# A nanobody against a DUF7768 domain-containing protein

The target is a DUF7768 domain-containing protein, possibly a single domain of it, and the binder is a nanobody of 123 residues.

Target sequence: MKKVFVCSPYRGNIEKNTKRAVFAARVICNCGYIPVVPHLYFTQFLNDEDQFERIRGIEYGIELMKECDQLWLLGPEISKGMEYELEIAKEIRIPVILYDEELRRLNPKTLVLDERVDDRFLSIIKGLNCE

Starting design: QVQLVETGGGLVQAGGSLRLSCVASGGTSSIRSMGWFRQAPGKERDFVAGIVIRRGDTYYQDSVKGRFTISRDNAKNTVYLQMNSLKPEDTAVYYCKASSKFFSFYERDDGVWGRGTLVTVSS

Here is the predicted structure of the unmutated complex.
């Protein structure tokens, strides 16, 4: 059974970010896949306000990502924690699906012309194995 | 196969400054982070400061924040620890650590160690 890693922001508007991640997880379940959503899990027992506990959570999420078959990038906002995850995603060549703010799939072939993303997003995703 | 050599330790009076250097050689392309730990007699080897090599992000133990600065010279595969406002409690052997992980904050976390350099802060 496929495991899908959800790469999405947590800090900032935590309520909105959590609801968005939960919705993405439900969509993954409806596809017949297993959602792996680190910030829905690790924030239950690691204090995100503690720099070392937050970083431990990021490292744990990266280890889980190595066991996943696919990564869903919930953009266009990309946090610092997500950038660490995406650096490893580039290295291991995990297949990546890009999503916009409304959780609609972005097309990598026309992304340069897509007004939903900016130059920072384009720079960060460079080298990902996007589908 | 990564090798680390620390330099810059010595004897300094309280309130003084020292700059430690750690030169990495061997398979350095695998290094994601480097950092400094210290071990006082009878104590565990504790994290002091760390840097994520490609991103430049830095992290500090609370007790040294504002006094110590970690930095990197990518061209020389070298990491520095500038230690200012030194206190007798900073007396320790300082170890450089290199890791293939972004973060290596505990002695038992993955990494390769240097041999250490002694810093003595006299009152």
């Amino acid at each position: 059974m496929k495991k899908v890693f959800v790469c999405s922001p947590y800090r900032g508007n935590i309520e909105k970010n959590t609801k968005r991640a939960v919705f993405a997880a439900r969509v993954i379940c409806n596809c017949g896949y297993i959602p792996v959503v680190p910030h829905l899990y690790f924030t239950q027992f690691l204090n995100d306000e503690d720099q070392f506990e937050r970083i431990r959570g990021i490292e744990y999420g990266i280890e889980l990502m190595k066991e996943c078959d696919q990564l869903w990038l919930l953009g266009p906002e990309i946090s610092k924690g997500m950038e660490y995850e995406l650096e490893i995603a580039k290295e291991i060549r995990i297949p990546v699906i890009l999503y916009d703010e409304e959780l609609r799939r972005l097309n990598p072939k026309t992304l340069v012309l897509d007004e939903r993303v900016d130059d920072r997003f384009l720079s960060i995703i460079k080298g990902l194995n996007c589908e | 196969q990564v090798q680390l050599v620390e330099t810059g330790g010595g004897l300094v009076q309280a309130g003084g400054s020292l700059r430690l250097s750690c030169v990495a050689s061997g398979g350095t392309s695998s290094i994601r982070s480097m950092g400094w730990f210290r071990q006082a007699p009878g104590k565990e080897r504790d994290f002091v400061a760390g840097i994520v090599i490609r991103r430049g992000d830095t992290y500090y133990q609370d007790s040294v924040k504002g006094r110590f600065t970690i930095s990197r010279d990518n061209a020389k595969n070298t990491v520095y620890l500038q230690m200012n406002s030194l206190k007798p409690e900073d007396t320790a052997v300082y170890y450089c650590k290199a890791s293939s992980k972004f973060f290596s904050f505990y002695e038992r976390d993955d990494g390769v160690w240097g041999r250490g350099t002694l810093v003595t802060v006299s009152s």

Numbering is sequential along each chain and follows no antibody scheme. All structures and binding effects here are computed, and would take experiments to confirm.

The starting design sits on a helical surface of the target. From CDR3, F102, F103 and F105 cover a largely hydrophobic patch made of target F52, I55, I58, I62, Y84 and I88. From CDR2, V52, R55, D57 and Y59 surround target Y84. Salt bridges line the edge, including binder R32 to target E91 and binder D57 to target K80. Each design is compared with the reference, the best design up to that point.

## CDR2 and the aromatic residues of CDR3

The first design combines R to K at position 54 with R to W at position 55, for a predicted gain. Binder R54 only grazes target E87, whereas lysine packs against it and forms a salt bridge, despite the nearby positive charge of target K90. Tryptophan gives up the salt bridge to target E83 but lies across E83, Y84 and E87. Either mutation could be responsible, and both are carried into the new reference.

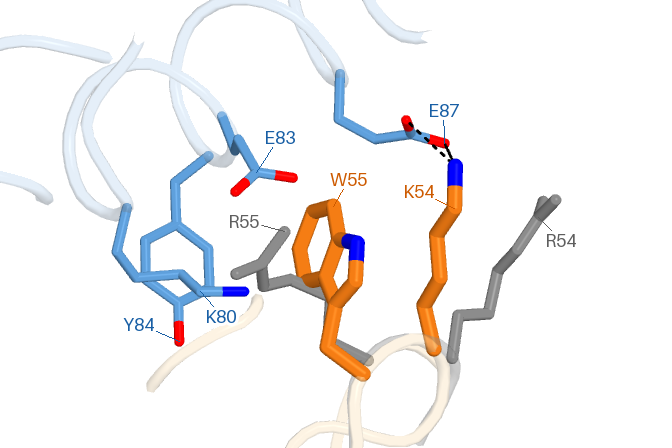
R to K at position 54 and R to W at position 55 beside target K80, E83, Y84 and E87, with old side chains gray, new ones orange and target residues blue. Throughout, dashed lines are the polar contacts of just the one model drawn; a bond that most other predictions lack is treated as absent in the text.

R to F at position 32, F to W at position 103 and F to N at position 105 together bring a large predicted loss. The complex has no reliable pose, so the new contacts are unknown. Phenylalanine cannot keep the salt bridge to target E91, and asparagine seems a poor partner for target F52 and I55, but no mutation can be singled out.

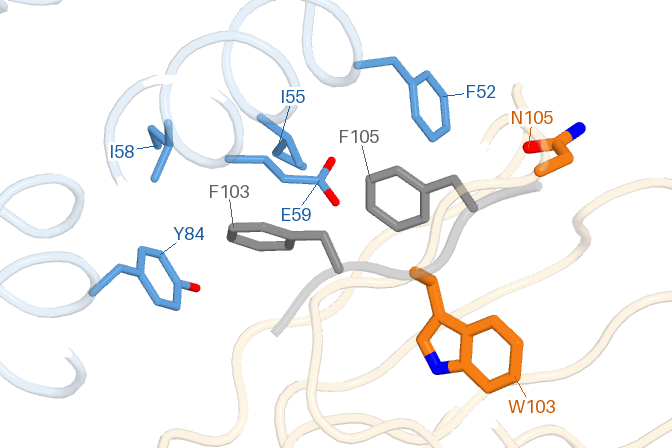
F to W at position 103 and F to N at position 105, laid onto the reference pose near target F52, I55, I58, E59 and Y84.

Combining W to I at position 55, K to S at position 101 and F to W at position 105 is predicted to weaken binding. The isoleucine trades contact with target E87 for packing and a backbone hydrogen bond at target K80. Serine loses the salt bridge to target E63, while the new tryptophan still covers target F52 and I55. The contacts lost may outweigh those gained.

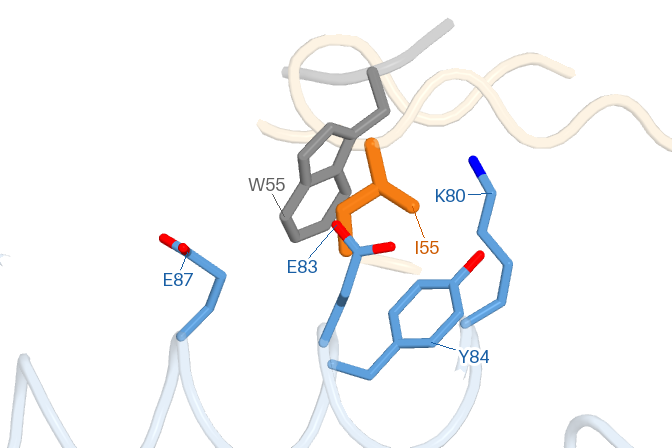
W to I at position 55, with target K80, E83, Y84 and E87.

F to G at position 102 alone gives a large predicted loss, with no dependable pose. In the reference, this ring rests against target I62, Y84, E87 and I88. Glycine removes that packing and makes the loop more flexible, which suggests that the phenylalanine anchors CDR3.

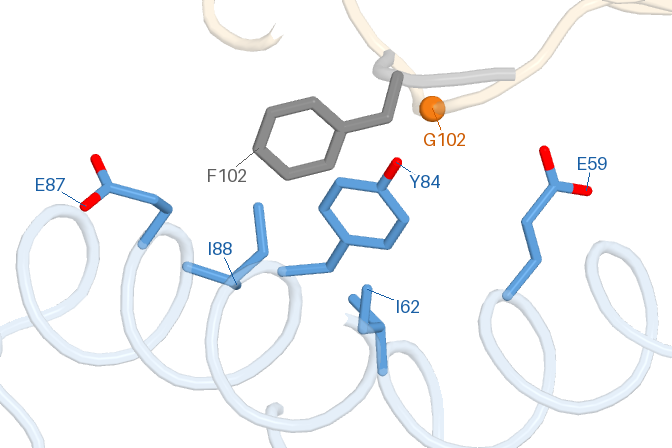
F to G at position 102, with target E59, I62, Y84, E87 and I88.

The next design carries R to T at position 32, Y to N at position 59 and F to N at position 102, and is predicted to weaken binding greatly. Again the pose is uncertain. Small polar side chains replace the partner of target E91 and the rings flanking target Y84, plausibly removing too much at once.

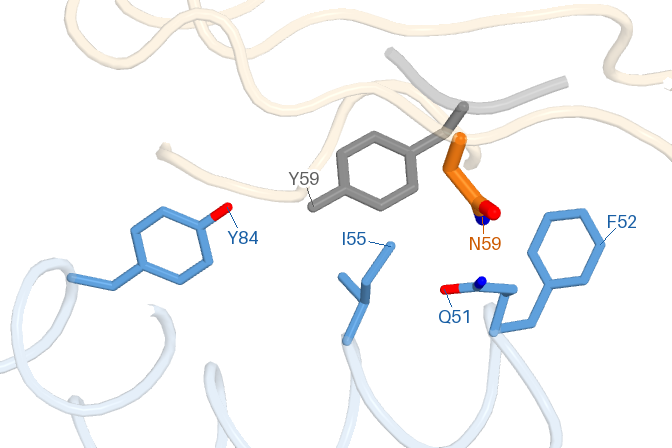
Y to N at position 59, with target Q51, F52, I55 and Y84.

## Around target Q51, I55 and Y84

Y to G at position 59 results in a predicted loss. The tyrosine packs against target Q51 and I55 and hydrogen-bonds to target Y84, while glycine only brushes Q51. Binder F103 also loses target I58, so the effect may spread into CDR3.

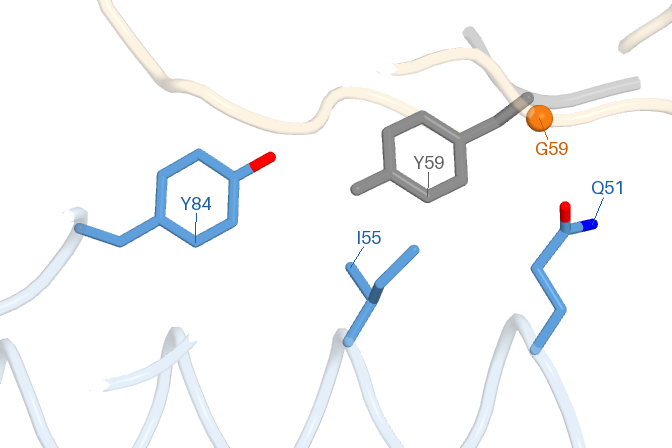
Y to G at position 59, with target Q51, I55 and Y84.

With Y to N at position 59, predicted binding is essentially unchanged, and the reference keeps its tyrosine. Asparagine gives up the ring's contacts but hydrogen-bonds to target Q51, which may compensate. Its tolerance here points to positions 32 and 102 as the likelier trouble in the earlier combination.

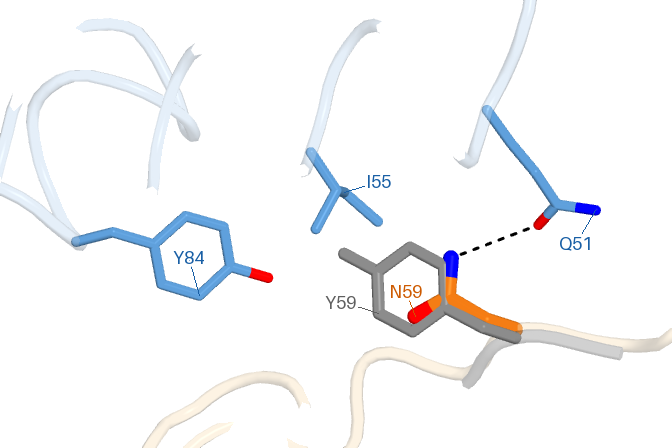
Y to N at position 59 as a single mutation, with target Q51, I55 and Y84.

D to Q at position 57, F to W at position 102 and F to R at position 103 produce a large predicted loss. No trustworthy pose emerges. Glutamine lacks the charge that pairs with target K80, tryptophan may crowd the site at 102, and arginine would bring charge against target I55 and I58. Their shares cannot be separated.

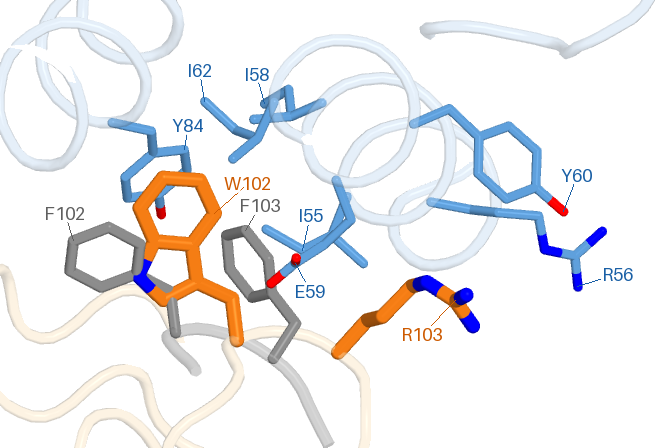
F to W at position 102 and F to R at position 103, with target I55, R56, I58, E59, Y60, I62 and Y84.

Y to E at position 59 is predicted to weaken binding. The glutamate hydrogen-bonds to target Q51 and keeps the packing against Q51 and I55, but loses the hydrogen bond to target Y84. Since neutral asparagine loses that bond too and is tolerated, the cost may come from partly burying a charge.

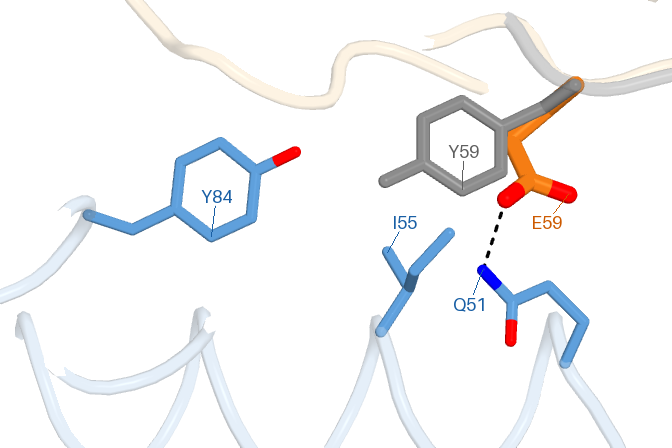
Y to E at position 59, with target Q51, I55 and Y84.

Pairing Y to E at position 59 with Y to N at position 106 also gives a predicted loss. The glutamate now touches only target I55, and asparagine drops the tyrosine's hydrogen bond to target R56. Binder F102 and F103 lose target I62 and I58, respectively. The glutamate is unfavorable alone, so the effect of position 106 is unclear.

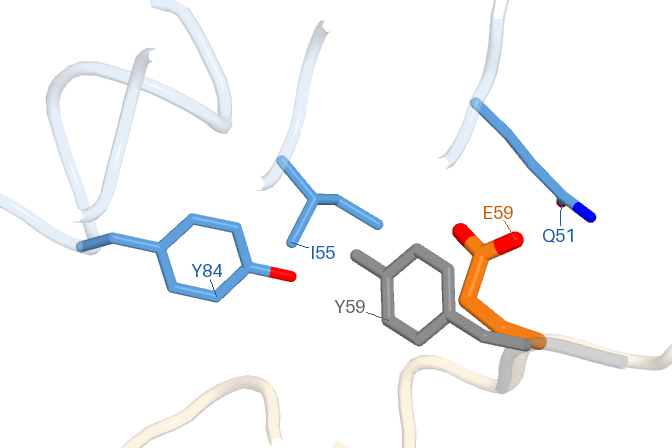
Y to E at position 59 in the paired design, with target Q51, I55 and Y84.

## CDR3 and its neighbors

F to W at position 103, this time alone, is predicted to strengthen binding and enters the reference. Tryptophan keeps the packing against target I55, I58 and Y84 and extends it to target E59, although binder F102 loses target I62. The larger ring probably fills this site more completely. The large predicted loss in the earlier design with this tryptophan therefore more likely involves positions 32 or 105.

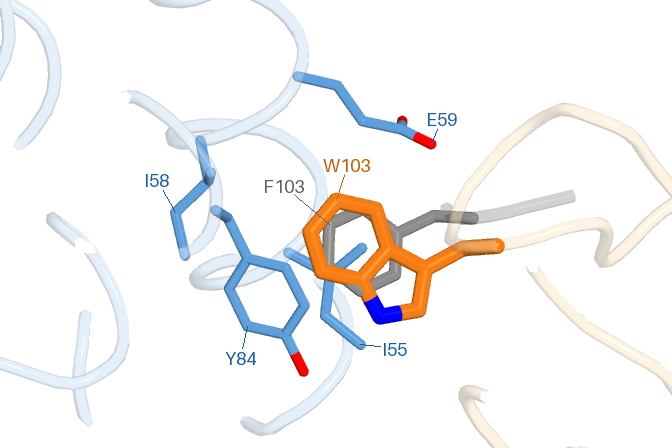
F to W at position 103, with target I55, I58, E59 and Y84.

A predicted loss follows F to N at position 102. Asparagine hydrogen-bonds to target E87 but gives up the ring's packing against Y84, E87 and I88. Binder R32 gains a salt bridge to target E87 as binder K54 loses its own, and binder V52 leaves target Y84. Polar contacts appear not to replace the buried ring.

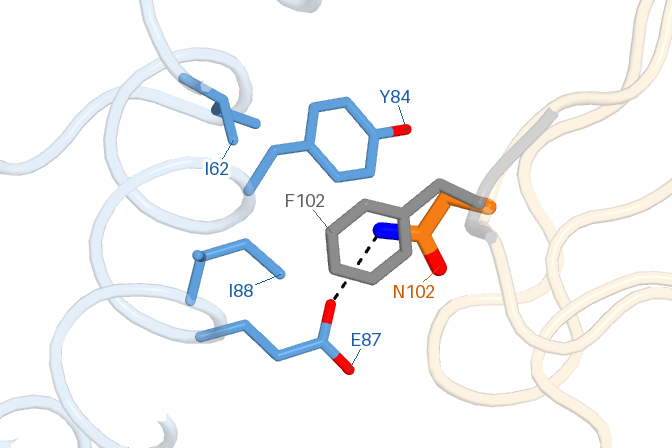
F to N at position 102, with target I62, Y84, E87 and I88.

R to E at position 32, F to Y at position 102 and F to T at position 105 are together predicted to weaken binding sharply. The model cannot place the binder with confidence. Glutamate would be expected to repel target E91, tyrosine adds a hydroxyl near target I88, and threonine offers less surface to target F52 and I55. Any of these could contribute.

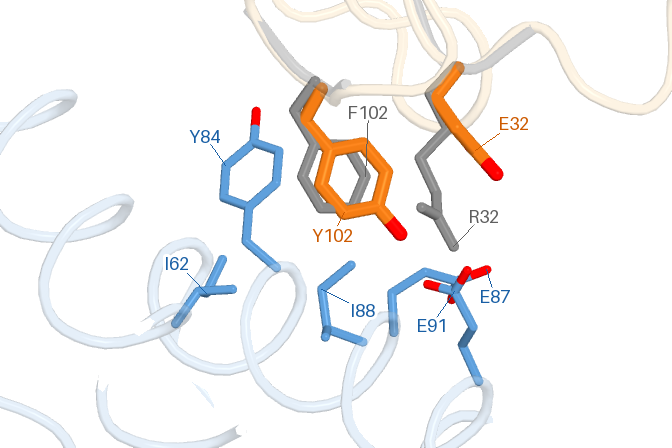
R to E at position 32 and F to Y at position 102, laid onto the reference pose near target I62, Y84, E87, I88 and E91.

For V to A at position 52, Y to W at position 59 and F to L at position 102, the result is a large predicted loss. Alanine no longer reaches target Y84, and tryptophan keeps the packing against target Q51 and I55 without the hydrogen bond to Y84. Leucine touches Y84 and makes a backbone hydrogen bond to target E59, but loses target E87 and I88. The combined loosening around Y84 is a plausible cause.

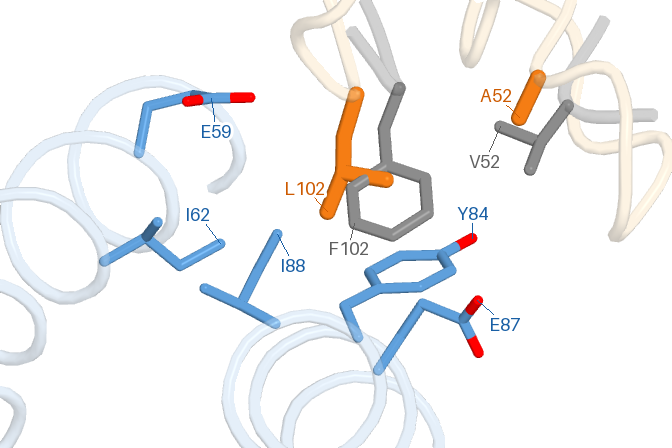
V to A at position 52 and F to L at position 102, with target E59, I62, Y84, E87 and I88.

W to L at position 103 is predicted to weaken binding greatly. Leucine touches the same target residues, I55, I58, E59 and Y84, so its contacts alone do not explain the result. Nearby, binder Y106 takes over target F52 and I55 from binder F105. A large, flat ring at 103 may both fill the site and hold the loop in shape.

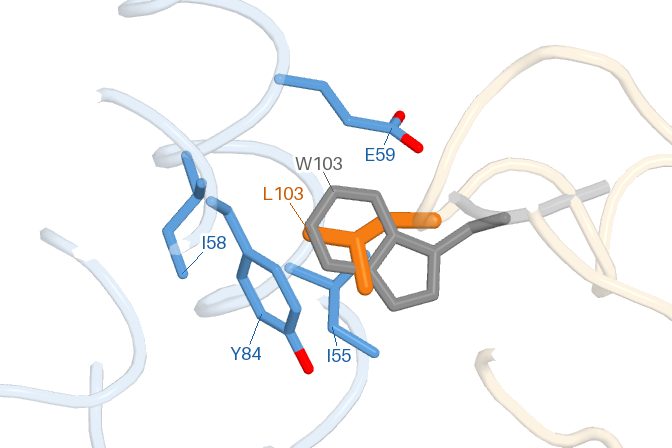
W to L at position 103, with target I55, I58, E59 and Y84.

W to L at position 55, K to R at position 101 and F to R at position 105 give a predicted loss. Leucine keeps the tryptophan's partners and adds a backbone hydrogen bond to target K80. The lysine at 101 scarcely reaches target E63, and its replacement makes no lasting contact. Arginine at 105 keeps target F52 but loses target I55, a possible cause that this design does not isolate.

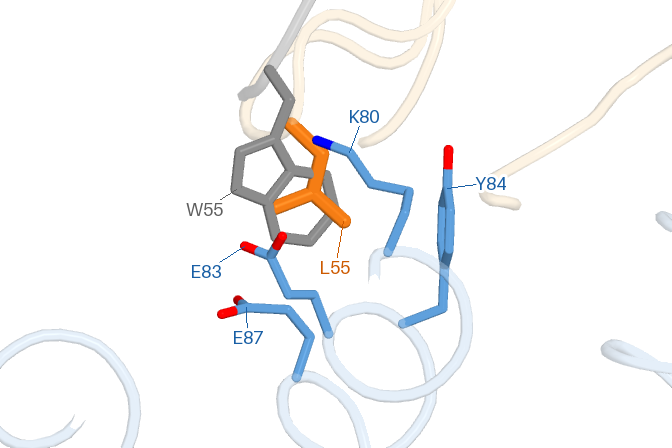
W to L at position 55, with target K80, E83, Y84 and E87.

R to K at position 32, F to Y at position 105 and Y to R at position 106 yield a predicted gain, and all enter the reference. Lysine preserves the salt bridge to target E91, and the new tyrosine preserves the packing against target F52 and I55. At 106, a tyrosine that hardly touches target R56 gives way to an arginine that forms a salt bridge with target E59, despite the like charge of R56. Binder F102 also regains target I62. The new salt bridge may help, but the gain belongs to the set.

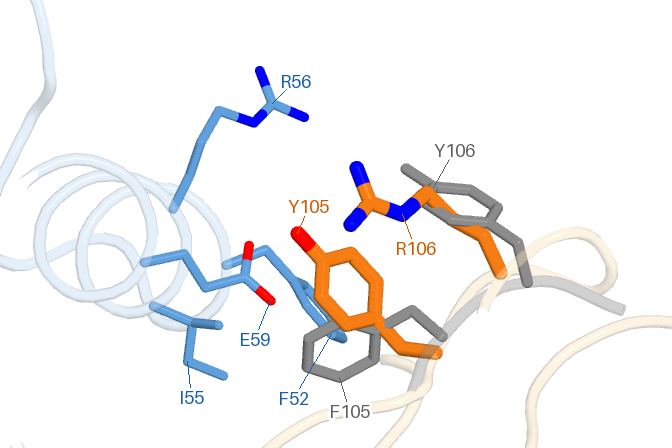
F to Y at position 105 and Y to R at position 106, with target F52, I55, R56 and E59.

## What this target wants

This last reference is the best design overall, with a confidently modelled interface and a large predicted gain over the start. It carries the new residues K32, K54, W55, W103, Y105 and R106.

Final design: QVQLVETGGGLVQAGGSLRLSCVASGGTSSIKSMGWFRQAPGKERDFVAGIVIKWGDTYYQDSVKGRFTISRDNAKNTVYLQMNSLKPEDTAVYYCKASSKFWSYRERDDGVWGRGTLVTVSS

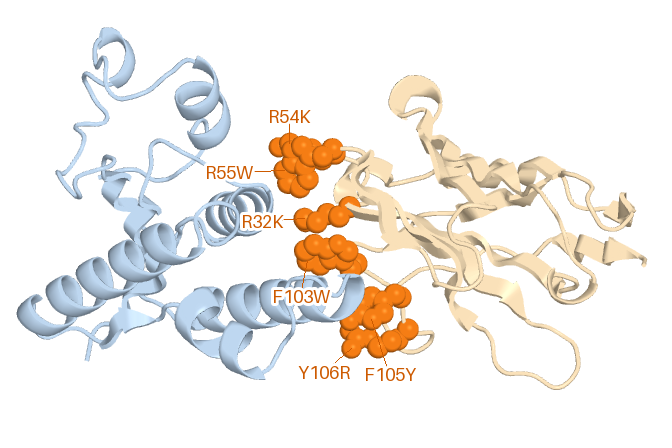
The whole final complex, with the target pale blue, the binder pale orange and side chains that differ from the start as orange spheres.

The predictions favor an aromatic core in CDR3: phenylalanine at 102 against target I62, Y84 and I88, and tryptophan at 103 against target I55, I58, E59 and Y84. Single mutations support these choices most directly. Combined mutations also point to tyrosine or phenylalanine at 105, over target F52 and I55, and tryptophan at 55, over target E83, Y84 and E87. Position 59 accepts tyrosine or asparagine beside target Q51.

Around that core, the favored design matches the target's charges, with binder K32, K54 and R106 facing target E91, E87 and E59, and binder D57 facing target K80. None of these pairs is tested alone.

The predictions argue against glycine or asparagine at 102, leucine at 103, and glycine or glutamate at 59. Every design without a positive charge at 32 also shows a large predicted loss, though always alongside other mutations.